The target is a methyltransferase type 12 domain-containing protein from Alphaproteobacteria.

Target sequence: MRHYEACLDRHGDSHRGVDWPNPQDAETRYAVMLDLLAGGPDDASLLDVGCGAGHLLEHIRRHDRRIAYTGLDISPAFVELCRRKFPEQRFLCLDLLADDGLDTTFDYVVMNGVFTERVGLADAEMWDFFTRLVERAFDRCRLGIAFNVMSKHVDWERADLFHVSYDRMAEFVGRRLSRHYRFRADYGLYEFTTYVFRAPNTA

Starting nanobody binder, numbered sequentially along the chain: QVQLQESGGGLVQAGGSLRLSCAASGNISSFFLTGWYRQAPGKEREFVAGIILSIPVYADSVKGRFTISRDNAKNTVYLQMNSLKPEDTAVYYCAAAVKGLILDYWGQGTQVTVSS

The predicted pose of the binder on its target:
Amino acid sequence: MRHYEACLDRHGDSHRGVDWPNPQDAETRYAVMLDLLAGGPDDASLLDVGCGAGHLLEHIRRHDRRIAYTGLDISPAFVELCRRKFPEQRFLCLDLLADDGLDTTFDYVVMNGVFTERVGLADAEMWDFFTRLVERAFDRCRLGIAFNVMSKHVDWERADLFHVSYDRMAEFVGRRLSRHYRFRADYGLYEFTTYVFRAPNTA
Amino acid sequence: QVQLQESGGGLVQAGGSLRLSCAASGNISSFFLTGWYRQAPGKEREFVAGIILSIPVYADSVKGRFTISRDNAKNTVYLQMNSLKPEDTAVYYCAAAVKGLILDYWGQGTQVTVSS
Repeated sequence: MRHYEACLDRHGDSHRGVDWPNPQDAETRYAVMLDLLAGGPDDASLLDVGCGAGHLLEHIRRHDRRIAYTGLDISPAFVELCRRKFPEQRFLCLDLLADDGLDTTFDYVVMNGVFTERVGLADAEMWDFFTRLVERAFDRCRLGIAFNVMSKHVDWERADLFHVSYDRMAEFVGRRLSRHYRFRADYGLYEFTTYVFRAPNTA
Repeated sequence: QVQLQESGGGLVQAGGSLRLSCAASGNISSFFLTGWYRQAPGKEREFVAGIILSIPVYADSVKGRFTISRDNAKNTVYLQMNSLKPEDTAVYYCAAAVKGLILDYWGQGTQVTVSS
């Protein structure tokens, strides 16, 4: 909580609702991401891509979840912060898309809030970046991945955000990753979460 | 704290070339995005080119004419602009996102004017 407030102060006048504009919405997103692990092995390994200040890990600890967590961020400042906050946890400072990047696998990989803003990219360029990063994350998982994007099932789309239809997502995921996928859009936010599993998930 | 400083703007004839530079006060290899945006008079700021996690991306209007590159040792991003057209006239801004795709850092801008 105190660190969360410090992060808000560094970004305090942001019209974008900076990192955590509504703490309850952030907590909801963390819980939805962790649904990925339902029915999986005890002490499953989890890679948190774009871990930032480690708020997913704080959520994990607060709810006493037994997860073998590793955080990944390209920012040395965030990784150093996380290592100070959590000296017993593993944090990686690397570019997941680099050729000499991550050489290990995890049971699960999550990407929370990585694909929200478009930063002015045309649809084709944003889609190319999105699919490349998701495919790389899937290549690094043994069991499954989860990620969220803005929904096209909203009253209006924001030009600065990355909105994806369910049909477009299903076609991509089914063709390039796995036919064993699940969408979740029932948690009161303007996004949806996609879970993609390597094998049928009957739990 | 990241500071960005552009250079290399100026006046050039149509068909000519310019190279913009953006010097960063940080390790640019650790940025999620480093890129160029431009704003012509009376228009909204628009994306030109960027590097997202080692992937160069370009707006359709500049593909084939502009090339973005990064020199990590110099903490500098370059925009090589070839075959310039009068419609490329704008103020060009360097921008960076450190946390995901949130553009928190902007340079002051450099004017590029392409005369016919």

All structures and binding outcomes here are computed predictions, with no affinity measurements behind them.

## Mutant 1: position 31

Alanine in place of the binder's Phe31, in CDR1, lowers predicted affinity relative to the starting design, which is the initial reference. Phe31 only grazes target Ile74, yet the mutant cannot be placed reliably on the target. So faint a contact does not explain the loss; the ring may instead support the loop's shape.

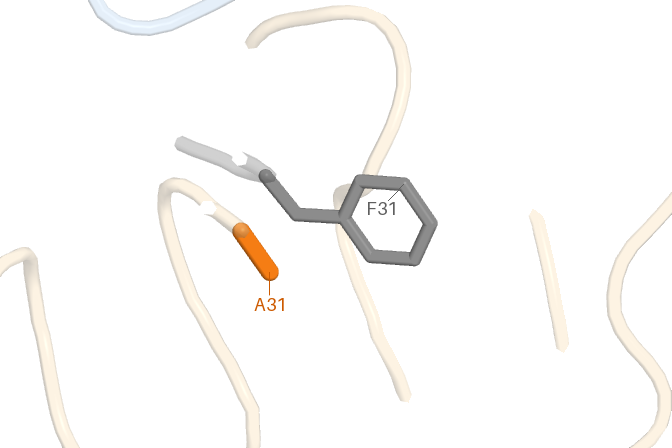
Alanine in place of Phe31, with no target residue near enough to draw; close-ups show the old side chain in gray, the new in orange and target residues in blue. Only one of the repeated predictions is pictured each time, with dashes for its possible hydrogen bonds; the description keeps to bonds found in a majority of the models.

## Mutant 2: position 58

Histidine in place of Tyr58, in the binder's CDR2, is predicted to weaken binding. The tyrosine makes only marginal contact with target Glu125, and the smaller, more polar histidine leaves the binding mode uncertain. The contacts offer no clear cause.

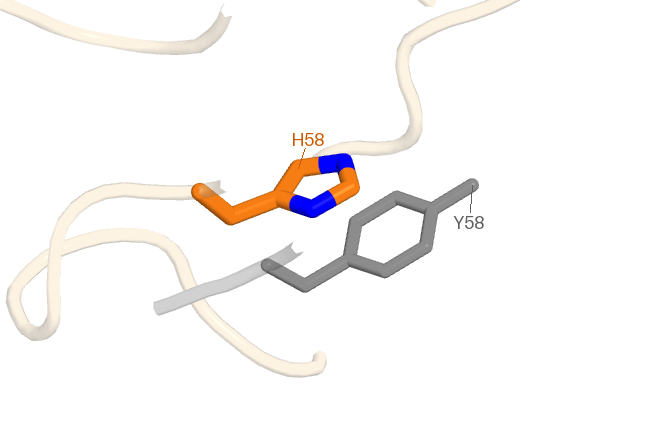
Histidine in place of Tyr58, with no target residue near enough to draw.

## Mutant 3: position 53

Arginine in place of Leu53, in CDR2, is computed to be unfavorable. The leucine nestles among target Ile74, Asp95, Leu97 and Phe129, whereas the mutant has no dependable placement. Despite the nearby aspartate, this site is mostly hydrophobic and probably accommodates a long, charged side chain poorly.

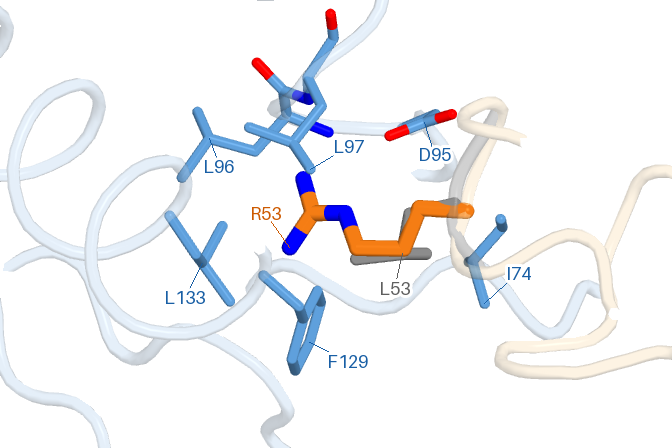
Arginine in place of Leu53, overlaid on the reference pose, with target Ile74, Asp95, Leu96, Leu97, Phe129 and Leu133.

## Mutant 4: position 31

With isoleucine in place of the binder's Phe31, predicted affinity is lower. As with alanine, a complex in which Phe31 brushes target Ile74 gives way to an uncertain one. Hydrophobicity alone therefore seems insufficient, and the ring's size or shape may matter.

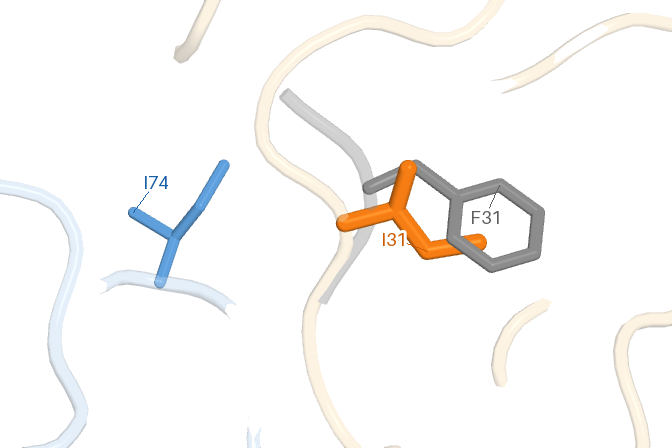
Isoleucine in place of Phe31, with target Ile74.

## Mutant 5: position 55

Leucine in place of Ile55, in CDR2, is predicted to strengthen binding. The isoleucine lies against target Leu97 and Arg132; the leucine keeps Arg132 and trades Leu97 for Phe129, while binder Leu53 loses contact with target Asp95. Moving the side-chain branch one carbon outward may improve the fit against this helix. The mutant becomes the reference.

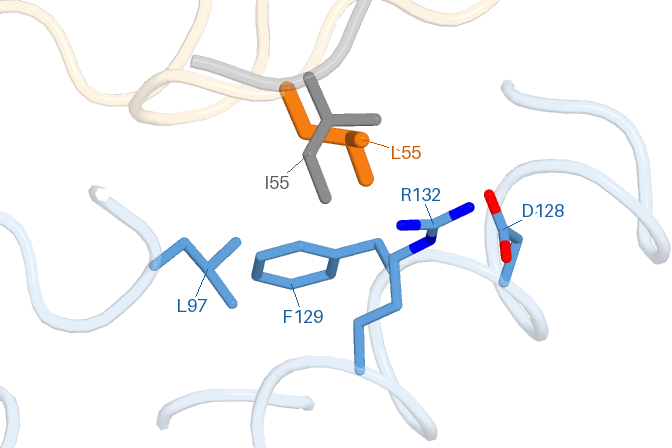
Leucine in place of Ile55, with target Leu97, Asp128, Phe129 and Arg132.

## Mutant 6: positions 58 and 99

Isoleucine in place of Tyr58 (CDR2), together with arginine in place of Lys99 (CDR3), is predicted to stabilize the complex. Ile58 skims target Glu125 as the tyrosine did, Arg99 rests against target Phe78 as the lysine did, and binder Leu53 loses contact with target Phe129. These contacts do not account for the gain, and this mutant cannot assign it to either substitution. Both are carried forward.

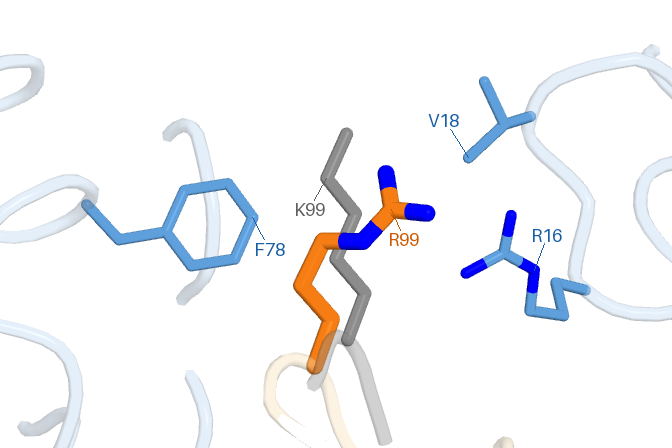
Arginine in place of Lys99, with target Arg16, Val18 and Phe78.

## Mutant 7: position 57

Predicted affinity is much higher with tyrosine in place of Val57, in CDR2. The valine touches target Leu121 and Glu125. The tyrosine extends along Glu125, Asp128 and Phe129, hydrogen bonding to Asp128 and to the backbone of Phe129. Elsewhere, binder Leu33 gains contact with target Val119, Leu53 regains Phe129, and Leu55 shifts from Phe129 to Leu97.

A ring tipped with a hydroxyl probably suits this helix because it both covers surface and reaches polar groups, which valine cannot. This mutant is the new reference.

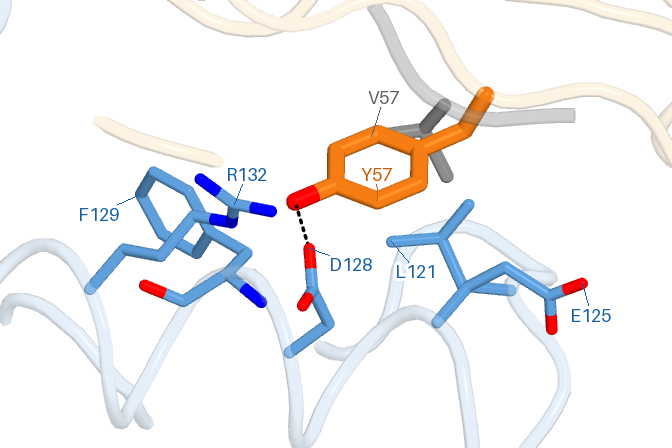
Tyrosine in place of Val57, with target Leu121, Glu125, Asp128, Phe129 and Arg132.

## Mutant 8: position 30

Asparagine in place of Ser30, in CDR1, leaves predicted affinity essentially unchanged. Both small polar residues sit against target Pro76, and the amide appears to add nothing useful. The reference keeps serine.

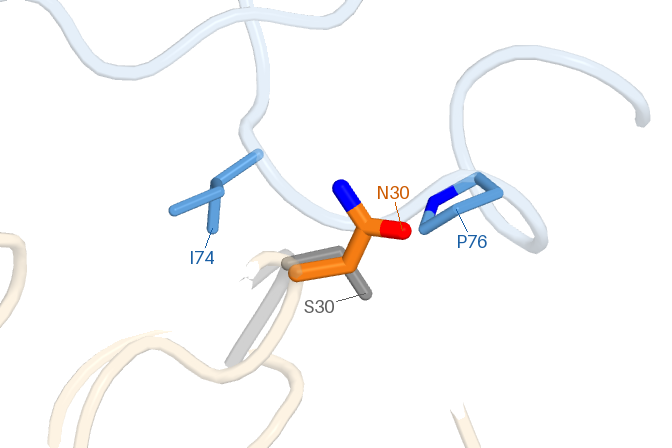
Asparagine in place of Ser30, with target Ile74 and Pro76.

## Mutant 9: positions 29 and 58

Glycine in place of Ser29 (CDR1), combined with proline in place of Ile58 (CDR2), is predicted to destabilize the complex severely. The two positions keep their slight contacts with target Ile74 and Glu125, respectively, but the binder shifts, and its Tyr37 and Leu103 lose their packing against target Val119. Glycine loosens a backbone and proline constrains it, so either could be responsible. Neither is kept.

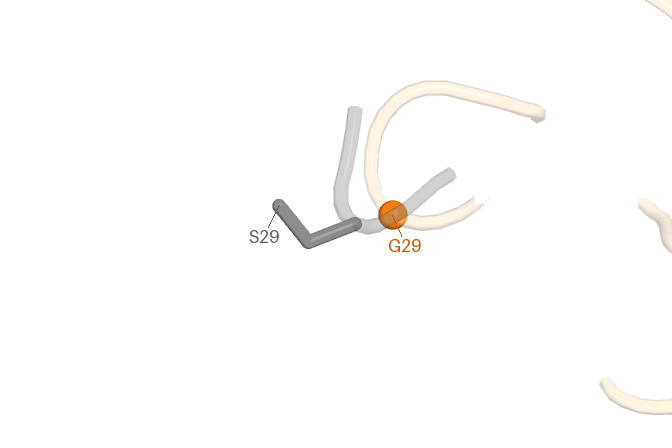
Glycine in place of Ser29, with no target residue near enough to draw.

## Mutant 10: position 103

Tyrosine in place of Leu103, in CDR3, ranks far lower than the reference. The tyrosine still contacts target Val119, as the leucine did, but the binder's framework Tyr37 no longer lies against that valine. The larger ring may crowd a site that the two binder residues otherwise share.

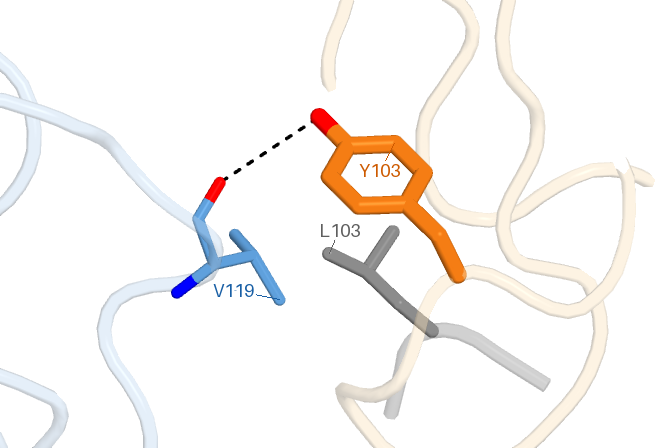
Tyrosine in place of Leu103, with target Val119.

## Mutant 11: position 53

Lysine in place of the binder's Leu53 is predicted to weaken binding greatly. The leucine's seat among target Ile74, Asp95, Leu97 and Phe129 gives way to a complex that cannot be modelled reliably. Together with the arginine result, this suggests that Asp95 cannot offset the cost of burying a positive charge here.

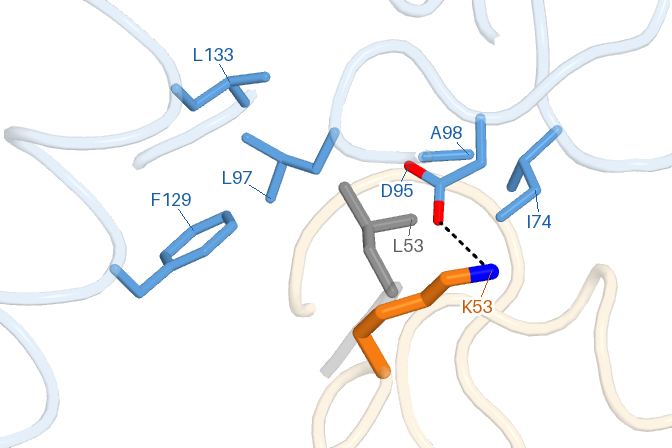
Lysine in place of Leu53, with target Ile74, Asp95, Leu97, Ala98, Phe129 and Leu133.

## Mutant 12: positions 31 and 55

Glycine in place of Phe31 (CDR1) and isoleucine in place of Leu55 (CDR2) are together computed to be highly unfavorable. Position 31 stays at the fringe of target Ile74, and position 55 retains target Leu97 and Arg132. However, the binder moves, and its Ser30 comes away from target Pro76. Earlier mutants favor both Phe31 and Leu55, so each substitution may contribute, in unknown proportion.

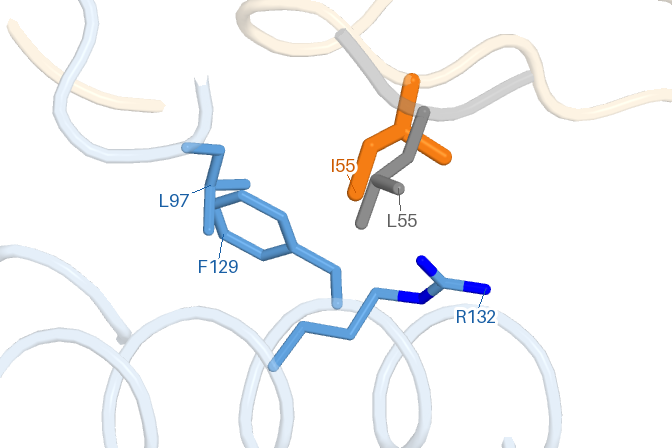
Isoleucine in place of Leu55, with target Leu97, Phe129 and Arg132.

## Mutant 13: position 99

Restoring lysine in place of the binder's Arg99 makes no appreciable difference to predicted affinity. The pose moves, but either long, basic side chain lies against target Phe78. This hints that Ile58 supplied the gain in mutant 6, although the background now includes Tyr57. Arginine stays in the reference.

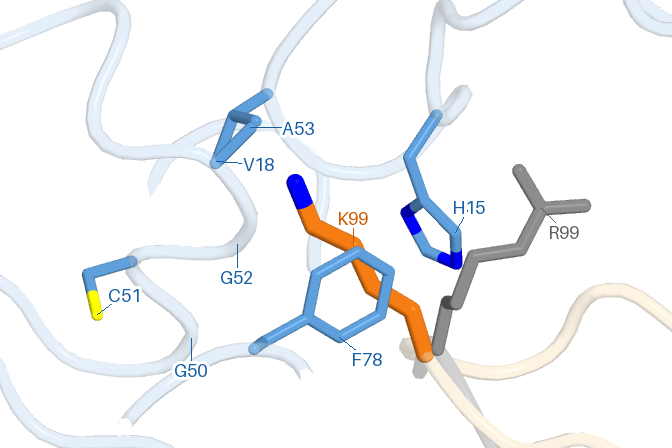
Lysine in place of Arg99, with target residues including His15, Val18 and Phe78.

## Mutant 14: position 98

With arginine in place of Val98, in CDR3, predicted affinity is much lower. The valine lightly touches target Asp73 and Ser75. The arginine makes fuller contact with Ser75, and binder Tyr57 gains target Leu121, so the loss is not evident from the contacts. A bulky, charged group may be costly to accommodate where a compact hydrophobic one fits.

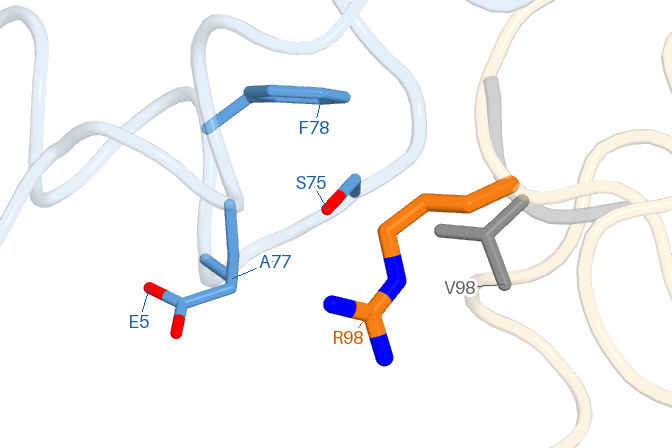
Arginine in place of Val98, with target Glu5, Ser75, Ala77 and Phe78.

## Mutant 15: position 30

Glycine in place of the binder's Ser30 is computed to be favorable. The serine's packing against target Pro76 is replaced by glancing contacts with Ile74, Ser75 and Pro76. Since serine and asparagine perform alike, the benefit may come from glycine's backbone freedom or lack of a side chain, letting CDR1 settle more easily. The mutant becomes the reference.

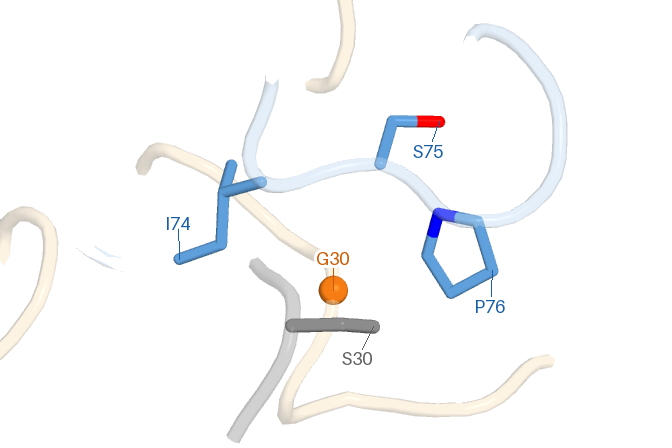
Glycine in place of Ser30, with target Ile74, Ser75 and Pro76.

## Mutant 16: position 27

Aspartate in place of Asn27, in CDR1, ranks level with the reference. Both residues only just reach target Pro76, and the added charge probably matters little at the rim of the interface. Asparagine is retained.

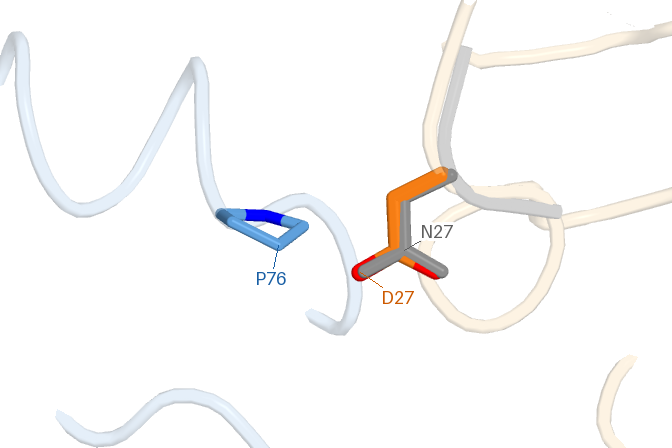
Aspartate in place of Asn27, with target Pro76.

## Final design and target preferences

The best design overall is mutant 15, which carries Gly30, Leu55, Tyr57, Ile58 and Arg99. It ranks far higher than the starting design, and its interface is predicted with confidence.

Final sequence: QVQLQESGGGLVQAGGSLRLSCAASGNISGFFLTGWYRQAPGKEREFVAGIILSLPYIADSVKGRFTISRDNAKNTVYLQMNSLKPEDTAVYYCAAAVRGLILDYWGQGTQVTVSS

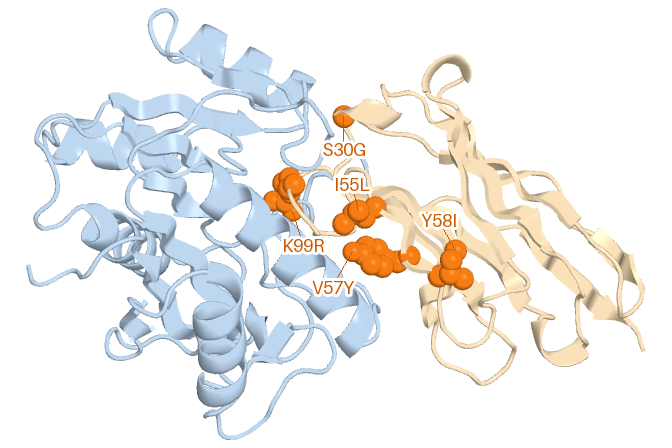
The final complex, with the target in pale blue, the binder in pale orange and side chains that differ from the start as orange spheres.

The predictions favor hydrophobic coverage of target Phe129 and its neighbors Ile74, Leu97 and Leu121, supplied by binder Phe32, Ile52, Leu53, Leu55 and Tyr57. Leucine is preferred to basic residues at position 53 and to isoleucine at 55. The largest predicted gain comes from tyrosine at 57, which adds hydrogen bonds to target Asp128 and the Phe129 backbone. Binder Ser54, never varied, anchors the same loop through hydrogen bonds to target Asp95.

A second patch centers on target Val119, surrounded by binder Leu33, Tyr37, Leu101 and Leu103. Tyr37 also hydrogen bonds to its backbone, and binder Phe47 covers target Gly120 and Leu121. Only position 103 is tested here, and leucine is strongly favored over tyrosine. At target Phe78, the predictions favor the binder's compact Val98 beside either arginine or lysine at 99.

At the binder's edge, they favor glycine at 30, phenylalanine at 31 and, tentatively, isoleucine at 58, while 27 accepts asparagine or aspartate. They argue against positive charge at 53 or 98, smaller residues at 31, histidine at 58, and the pairing of Gly29 with Pro58. Binder Asp60 remains close to the like-charged target Glu125, a possible repulsion that no mutant tests.